The target is holo-[acyl-carrier-protein] synthase from Lactobacillaceae.

Target sequence: MIKGLGVDIAEIDRVRKIYGKHPKFVDKILNPDEIEVFDSLNTEKQKMTYLTGRFSSKESFTKAMGTGLGKIGFHDLSILNHPSGQPYIKTDIFDGNIQISISDTDELVITEVIIEEE

Starting nanobody, numbered sequentially along the chain: QVQLVESGGGMVQPGGSLRLSCAASGFTIFSLEMSWVRRAPGKGPEWVSYIIAVVDITDYADSVKGRFTISRDNAKNTLYLQMNSLKPEDTALYYCARGSGMLFYGVYDIWGQGTQVTVSS

Structure prediction before any mutation:
Amino acid sequence: MIKGLGVDIAEIDRVRKIYGKHPKFVDKILNPDEIEVFDSLNTEKQKMTYLTGRFSSKESFTKAMGTGLGKIGFHDLSILNHPSGQPYIKTDIFDGNIQISISDTDELVITEVIIEEE
Amino acid sequence: QVQLVESGGGMVQPGGSLRLSCAASGFTIFSLEMSWVRRAPGKGPEWVSYIIAVVDITDYADSVKGRFTISRDNAKNTLYLQMNSLKPEDTALYYCARGSGMLFYGVYDIWGQGTQVTVSS
Repeated sequence: MIKGLGVDIAEIDRVRKIYGKHPKFVDKILNPDEIEVFDSLNTEKQKMTYLTGRFSSKESFTKAMGTGLGKIGFHDLSILNHPSGQPYIKTDIFDGNIQISISDTDELVITEVIIEEE
Repeated sequence: QVQLVESGGGMVQPGGSLRLSCAASGFTIFSLEMSWVRRAPGKGPEWVSYIIAVVDITDYADSVKGRFTISRDNAKNTLYLQMNSLKPEDTALYYCARGSGMLFYGVYDIWGQGTQVTVSS
């Protein structure tokens, strides 16, 4: 049974501007396992797309939960990838099934999260 | 019932100050981008300032930098705009707006009714 749905769109250039002014933004958004991936990316464009995608994914998750950020913090979940490249959400705050999809252009990231009870 | 209600507008002479308030209900302002947007007579909307409280980030339009300060009180769930050194060109209807959680295009899904600020001799 689908319990919730969240969608978010974020501009990579807005995230780039924030990061440029506030480099600690990465630490506020990402967990250590996500920072490891972020640091391994070769270009600034890849880093900004990744950071935007993770921020947006966490927004989408909190929308699906019906809470928004605040009650659920950025560090309560990580968005990681299976060996296939498919993203997934690692978290202890929801026991049901979580589905996520991430798409991007040069300018935008769109994310969608569906949560289901078993 | 998600709602934003602005207050604190009025008439003031050039060089004066006003503090606008925006009371939010039905959601927590901490978790989303909150903005002030103004509409001067005969003009379209102009973004003034935003705050993303959860990461403690603020920004301002060039036209108001150094004169305006955005802030919030999480306990009162209220957004503020302190406006100093007011000029006649600051005359406008001021809205507070909630970002839809998307950091793009300045898209806001909830708006208040606005509060009028008039700066004239």

None of these binders has been made or tested, so every structure and binding effect is a prediction.

## Variant 1

Val55Ile in CDR2 and Tyr105Lys in CDR3 leave predicted binding essentially unchanged. Isoleucine keeps valine's contacts with the target's Phe25, Lys28 and Phe74. Lysine trades tyrosine's packing against target Glu11 and Leu108 for a hydrogen bond to the Ile9 backbone. The starting design remains the template, the best design so far.

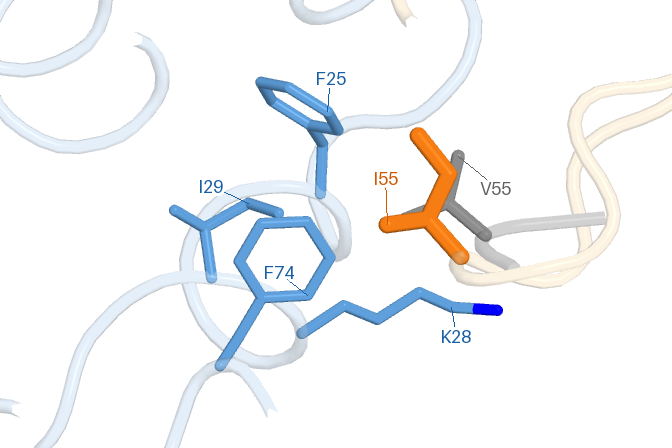
Val55Ile beside Phe25, Lys28 and Phe74, with the old side chain gray, the new one orange and target residues blue. Each close-up shows one of several predicted models, with close polar atoms joined by dashes; some don't hold up in repeat predictions, and the text doesn't count them.

## Variant 2

Computed binding goes down with Phe30His in CDR1 plus Ser100Asp and Leu103Arg in CDR3. In the template, these positions meet target Gly70, Lys63 and Phe55, respectively. The variant cannot be placed reliably. A charge beside the nonpolar Phe55 may be costly, but any of the substitutions could contribute.

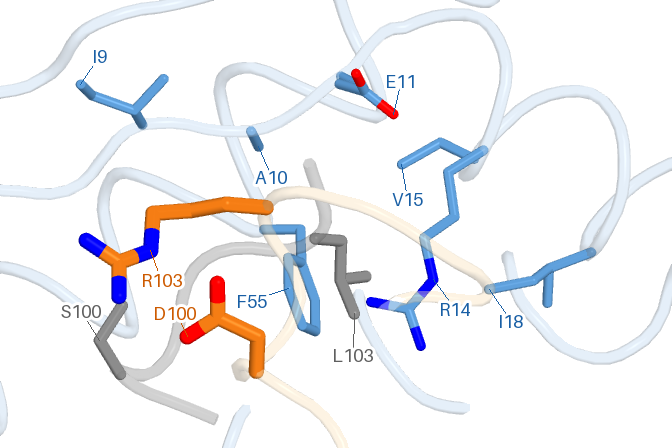
Leu103Arg and Ser100Asp, with target Arg14, Ile18 and Phe55.

## Variant 3

Ser100Thr, Leu103Asp and Tyr105Val make a poorer predicted binder. Its position on the target is uncertain. Aspartate is probably a poor substitute for leucine against target Phe55, and valine has less reach than the tyrosine that lay against Glu11 and Leu108.

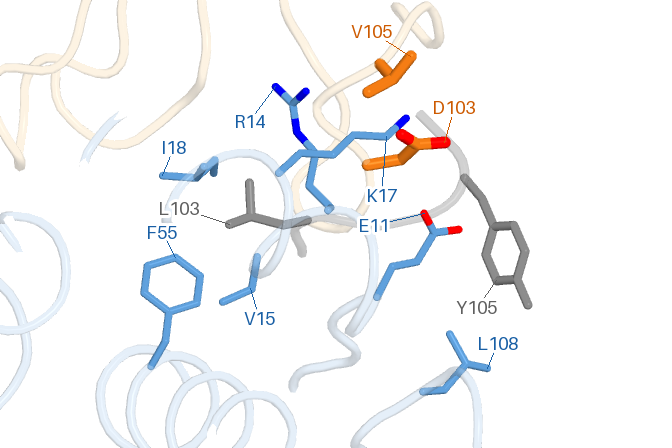
Leu103Asp and Tyr105Val, with target Glu11, Phe55 and Leu108.

## Variant 4

With Ile57Ala, Gly101Pro and Leu103Lys, predicted affinity decreases. No dependable binding geometry emerges. Alanine shortens a CDR2 side chain that rested against target Ile18, His22 and Phe25, proline restricts the CDR3 backbone, and lysine again puts a charge at 103.

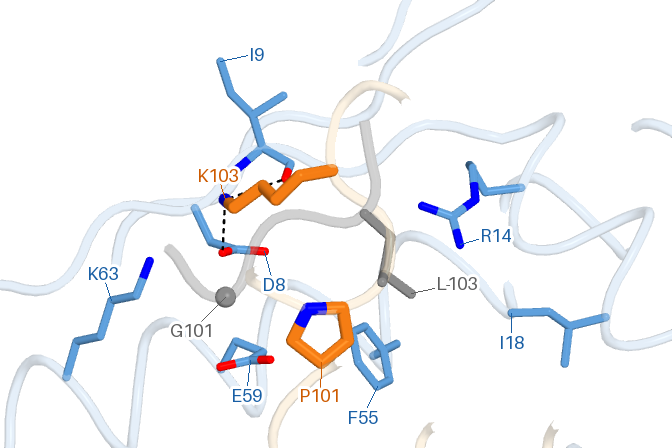
Leu103Lys and Gly101Pro, with target Asp8, Phe55 and Glu59.

## Variant 5

Predicted binding is improved by Gly101Tyr alone. Glycine only grazes target Asp8, Glu59 and Lys63, whereas tyrosine settles against Ile9. The binder's Met102 moves from target Ile9 to Phe55, while Leu103 gains contact with target Ile18 and Tyr50 with target Arg14. The benefit may therefore come partly from better seating of other residues. This becomes the template.

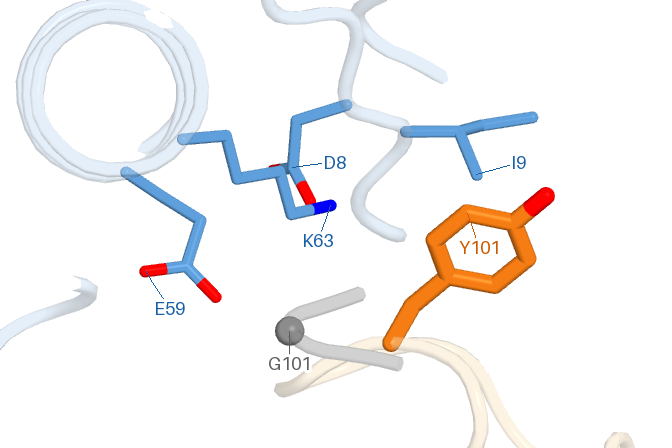
Gly101Tyr among target Asp8, Ile9, Glu59 and Lys63.

## Variant 6

Pairing Glu33Tyr with Leu103Ile sends computed binding sharply down. Tyrosine cannot reproduce the salt bridge from CDR1's Glu33 to target Arg14, and isoleucine branches closer to the backbone than leucine, which may spoil its fit against Phe55. The modelled complex is too uncertain to confirm either explanation.

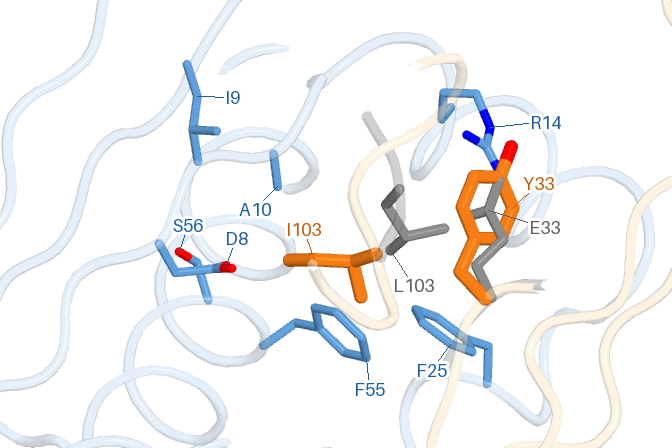
Leu103Ile and Glu33Tyr overlaid on the template's pose, with target Arg14 and Phe55.

## Variant 7

Tyr101Arg, Leu103Gly and Tyr105Arg give a much poorer predicted binder. The original side chains cover target Ile9, Phe55 and Glu11, among others. The new contacts are unresolved, but replacing both rings with charges and removing the leucine side chain probably strips CDR3 of useful packing.

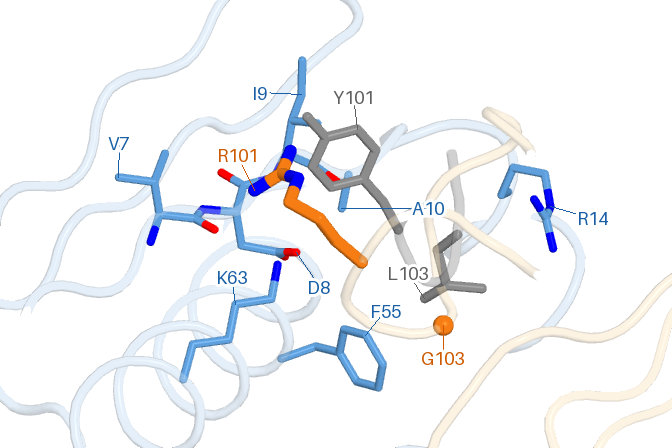
Leu103Gly and Tyr101Arg superimposed on the template's pose, with target Ile9 and Phe55.

## Variant 8

Predicted affinity decreases steeply with Ser31Gly and Asp59Asn. In the template, Ser31 hydrogen-bonds to the backbone of target Leu69, and Asp59 forms salt bridges with target Lys17 and Lys21. Losing the hydroxyl and the negative charge could loosen both attachments, though the variant has no trustworthy placement.

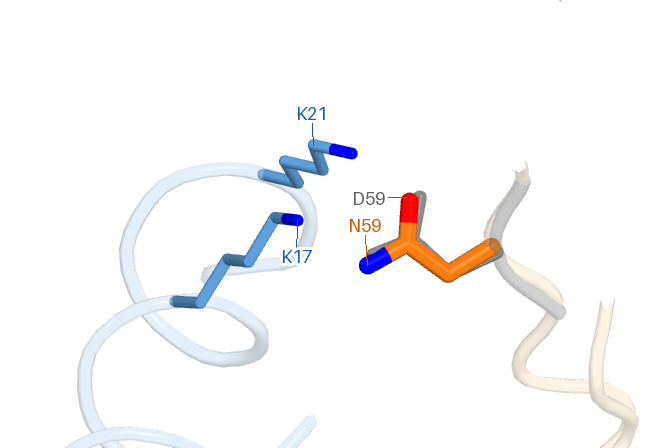
Asp59Asn overlaid on the template's pose, with target Lys17 and Lys21.

## Variant 9

Leu103Asn by itself greatly reduces predicted binding. Leucine nestles against target Arg14, Ile18 and Phe55 while its backbone hydrogen-bonds to that of Glu11. Asparagine is similar in size but polar. Although its contacts cannot be assigned, this isolated substitution suggests that the site needs a hydrophobic side chain.

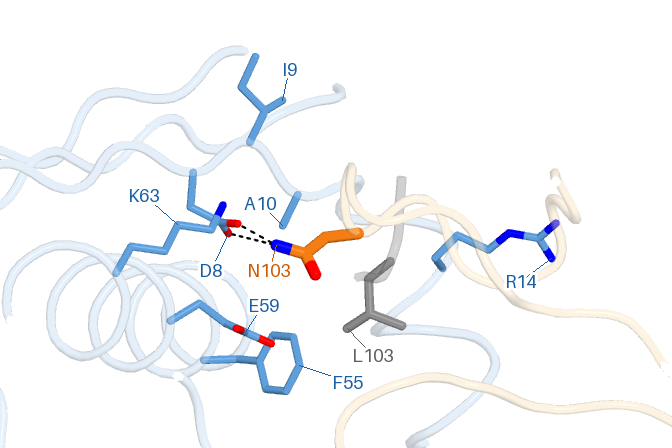
Leu103Asn, with target Ala10, Arg14 and Phe55.

## Variant 10

After Tyr50Glu, Ile57Val and Tyr105Glu, computed binding goes far down. The template's Tyr50 lies against target Arg14 and hydrogen-bonds to it, while Tyr105 contacts target Glu11. Glutamate at 105 might repel Glu11, and valine offers less surface to target Ile18, His22 and Phe25. These remain guesses without a reliable model of the complex.

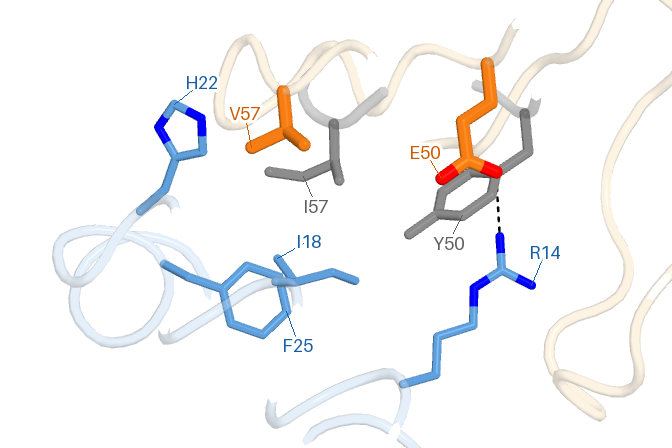
Ile57Val and Tyr50Glu, with target Arg14, Ile18, His22 and Phe25.

## Variant 11

Leu32Tyr and Tyr105His produce a much better predicted binder. Neither residue at 32, in CDR1, touches the target consistently. Histidine keeps the backbone hydrogen bond to target Glu11 but loses tyrosine's packing there. Elsewhere, Phe30 gains contact with target Gly70, while Ile57 loses target Phe25 and Leu103 loses target Ile18. These contacts do not explain so large a gain. Both substitutions enter the template.

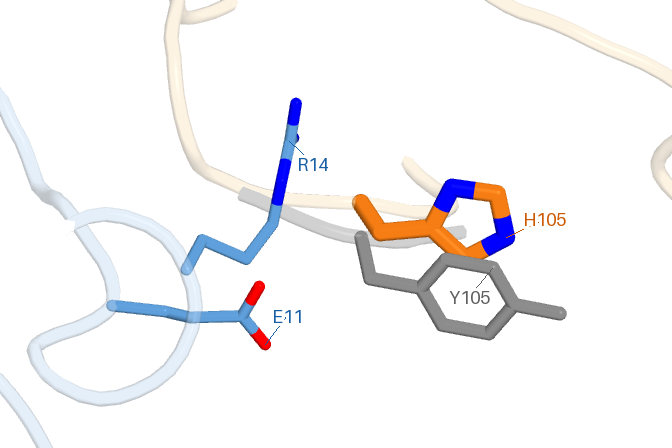
Tyr105His beside target Glu11 and Arg14.

## Variant 12

With Tyr101Ser and His105Pro, predicted binding is greatly reduced. Serine replaces packing against target Ile9 with hydrogen bonds to Asp8 and the Ile9 backbone. Proline rests against target Glu11 and Arg14 but loses histidine's backbone hydrogen bond, and the binder's Tyr50 loses its hydrogen bond to Arg14. This mix of gains and losses leaves the size of the drop unexplained.

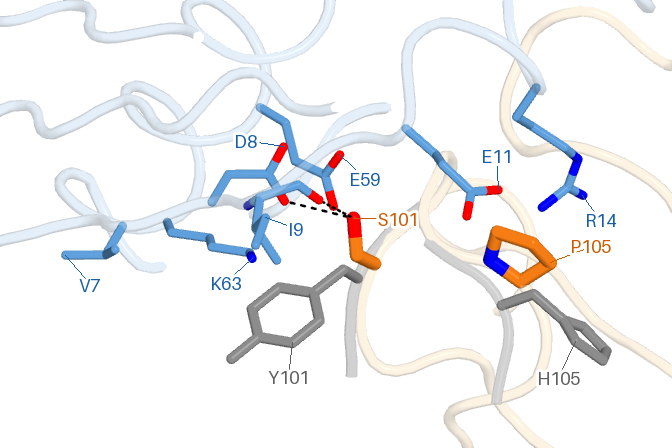
Tyr101Ser and His105Pro, with target Asp8, Ile9, Glu11 and Arg14.

## Variant 13

Combining Tyr101Ser, Phe104Leu and His105Pro increases predicted affinity. Ser101 and Pro105 make the same contacts as in the previous variant, which differs only at 104, so Phe104Leu accounts for the reversal in this setting.

Phenylalanine touches target Ile9, Glu11 and Leu108, whereas leucine keeps only Ile9. Meanwhile, the backbone of the binder's Met102 gains hydrogen bonds to target Arg14 and Glu59. The smaller side chain may let the altered loop sit more snugly. All three substitutions join the template.

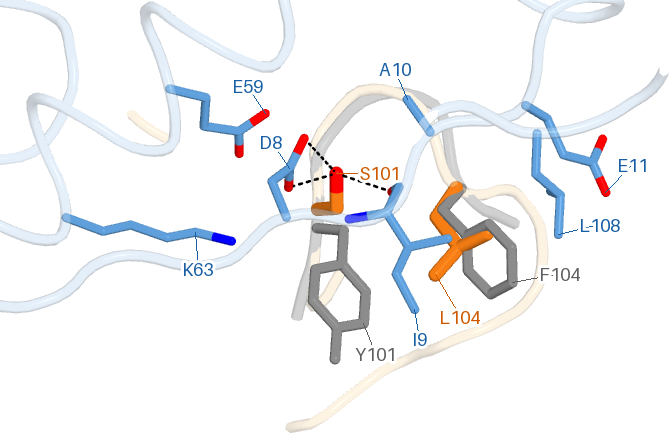
Phe104Leu and Tyr101Ser, with target Asp8, Ile9, Glu11 and Leu108.

## Variant 14

Computed binding goes down markedly with Leu103Gly and Pro105Arg. Glycine preserves the backbone hydrogen bond with target Glu11 but gives up leucine's contacts with Ala10, Arg14, Val15 and Phe55. Arginine forms a salt bridge with Glu11, apparently too little compensation for the lost packing.

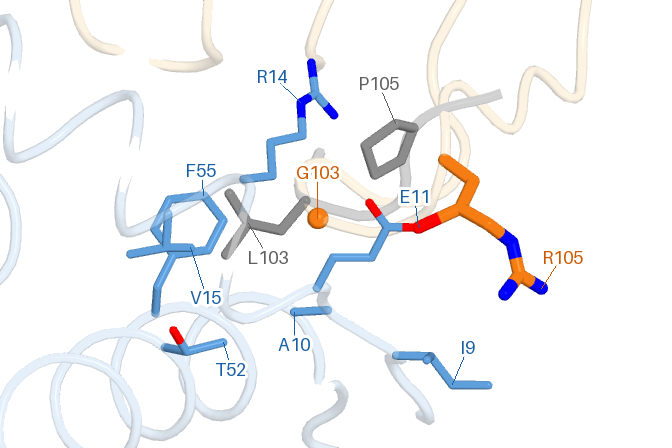
Leu103Gly and Pro105Arg, with target Glu11, Val15 and Phe55.

## Variant 15

Ser101Met with Leu103Lys is a far poorer predicted binder. Methionine reaches target Phe55 but forfeits serine's hydrogen bonds. Lysine leaves leucine's site to pair with target Asp8 and contact Ile9, and the binder's Met102 loses its backbone hydrogen bonds. Again, a new salt bridge seems unable to offset a disrupted loop.

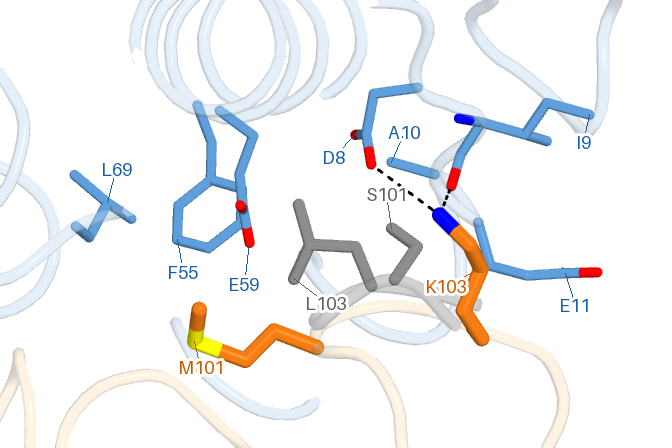
Leu103Lys and Ser101Met, with target Asp8, Ile9 and Phe55.

## Variant 16

Asp56Pro in CDR2 causes a large decrease in predicted affinity. Aspartate only brushes target Lys28, so direct contact explains little, and the variant's placement is unclear. Proline may distort the loop that presents the binder's Val54, Val55 and Ile57.

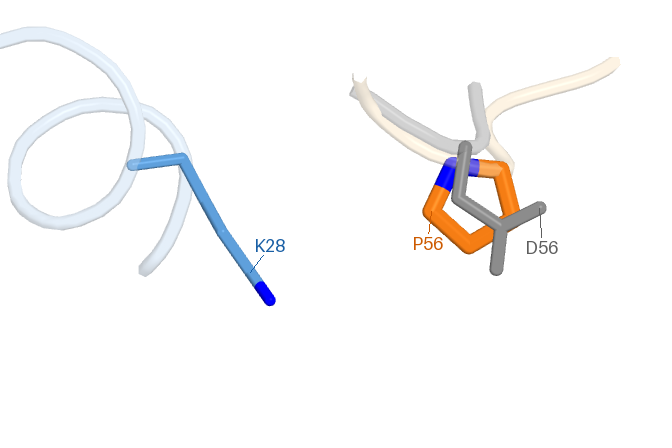
Asp56Pro near target Lys28.

## Variant 17

Predicted binding is strongly reduced by Leu103Val and Pro105Thr. Valine is hydrophobic but apparently too short, making only glancing contacts and missing target Val15 and Phe55. Threonine retains contact with target Glu11 but not Arg14, and the binder's Ser101 loses its hydrogen bonds.

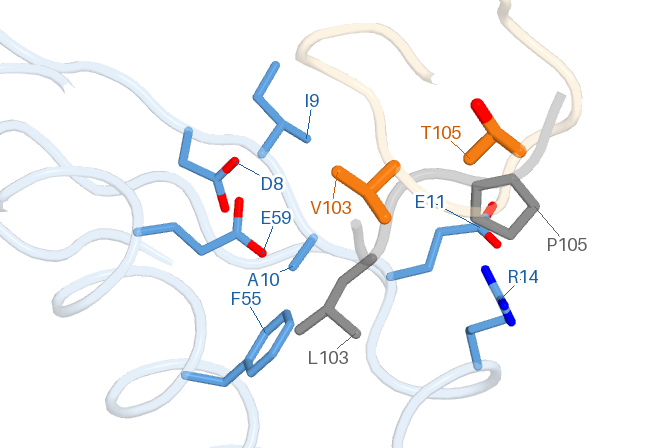
Leu103Val and Pro105Thr, with target Glu11, Arg14 and Phe55.

## Variant 18

With Tyr50Asn, computed binding goes down. The CDR2 tyrosine lies against target Arg14, which the shorter asparagine scarcely reaches. A broad aromatic ring probably supports arginine better than a small amide can.

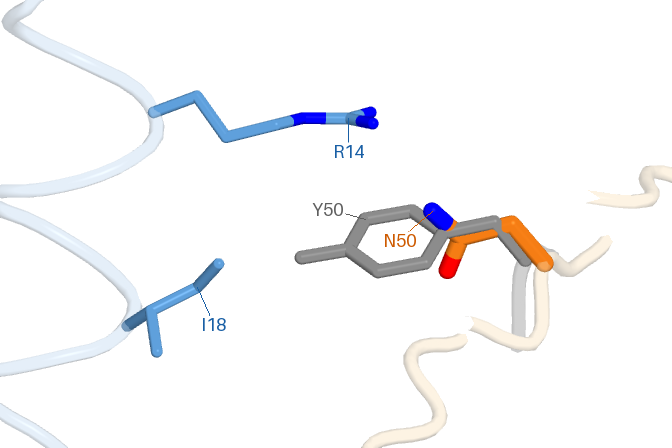
Tyr50Asn beside target Arg14 and Ile18.

## Variant 19

Glu33Leu, Ser100Ile and Met102Leu together decrease predicted affinity substantially. Leu102 preserves packing against target Phe55 and Glu59, and Ile100 adds a backbone hydrogen bond to target Lys63. However, target Arg14 loses its salt bridge to binder position 33, its hydrogen bond to 102 and its packing with 103, a plausible source of the decline.

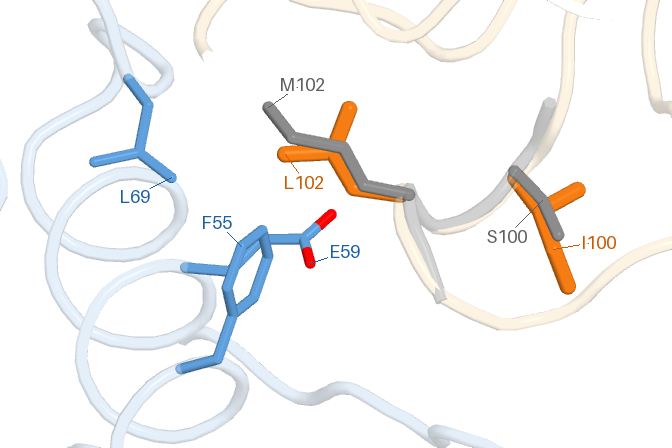
Met102Leu and Ser100Ile, with target Phe55, Glu59 and Leu69.

## The overall best design

Variant 13 is the best, and a far better predicted binder than the starting nanobody. Relative to that start, it carries Leu32Tyr, Gly101Ser, Phe104Leu and Tyr105Pro.

Final sequence: QVQLVESGGGMVQPGGSLRLSCAASGFTIFSYEMSWVRRAPGKGPEWVSYIIAVVDITDYADSVKGRFTISRDNAKNTLYLQMNSLKPEDTALYYCARGSSMLLPGVYDIWGQGTQVTVSS

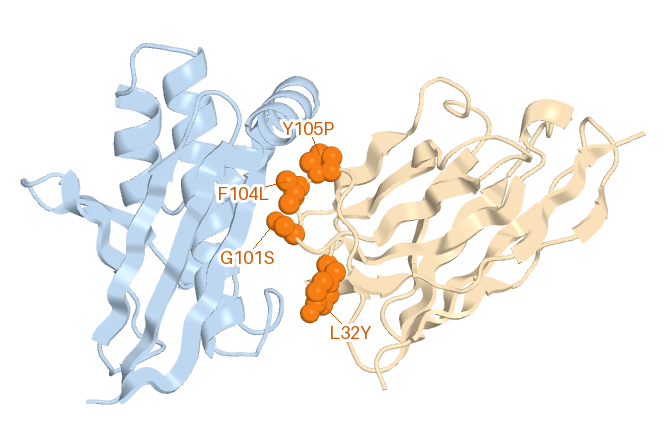
The final complex, with the target pale blue, the binder pale orange and side chains that differ from the start as orange spheres.

## What this target wants

The predictions favor leucine at binder position 103, against target Ala10, Arg14, Val15 and Phe55. Every variant replacing it fares worse, although only asparagine is tried alone. Around it, they favor Ser101 hydrogen-bonding to target Asp8 and Ile9, Met102 against target Phe55 and Glu59, and Pro105 against target Glu11 and Arg14. The serine and proline pair pays off with leucine at 104, but not with phenylalanine.

Outside CDR3, the favored design meets target Arg14 with acidic Glu33 and aromatic Tyr50, and target Lys17 and Lys21 with acidic Asp59. Hydrophobic Val54, Val55 and Ile57 cover the patch around target Ile18, Phe25 and Phe74, while Phe30 and Ser31 hold the target loop at Leu69 and Gly70. Tyr32 is retained, though its own contribution is unknown.

The predictions argue against shrinking position 103 or making it polar, placing proline at 56, removing the ring at 50, and trading close packing for a new salt bridge. Variants that neutralize Glu33 or Asp59 also do poorly, though always alongside other substitutions, so both charges are best kept.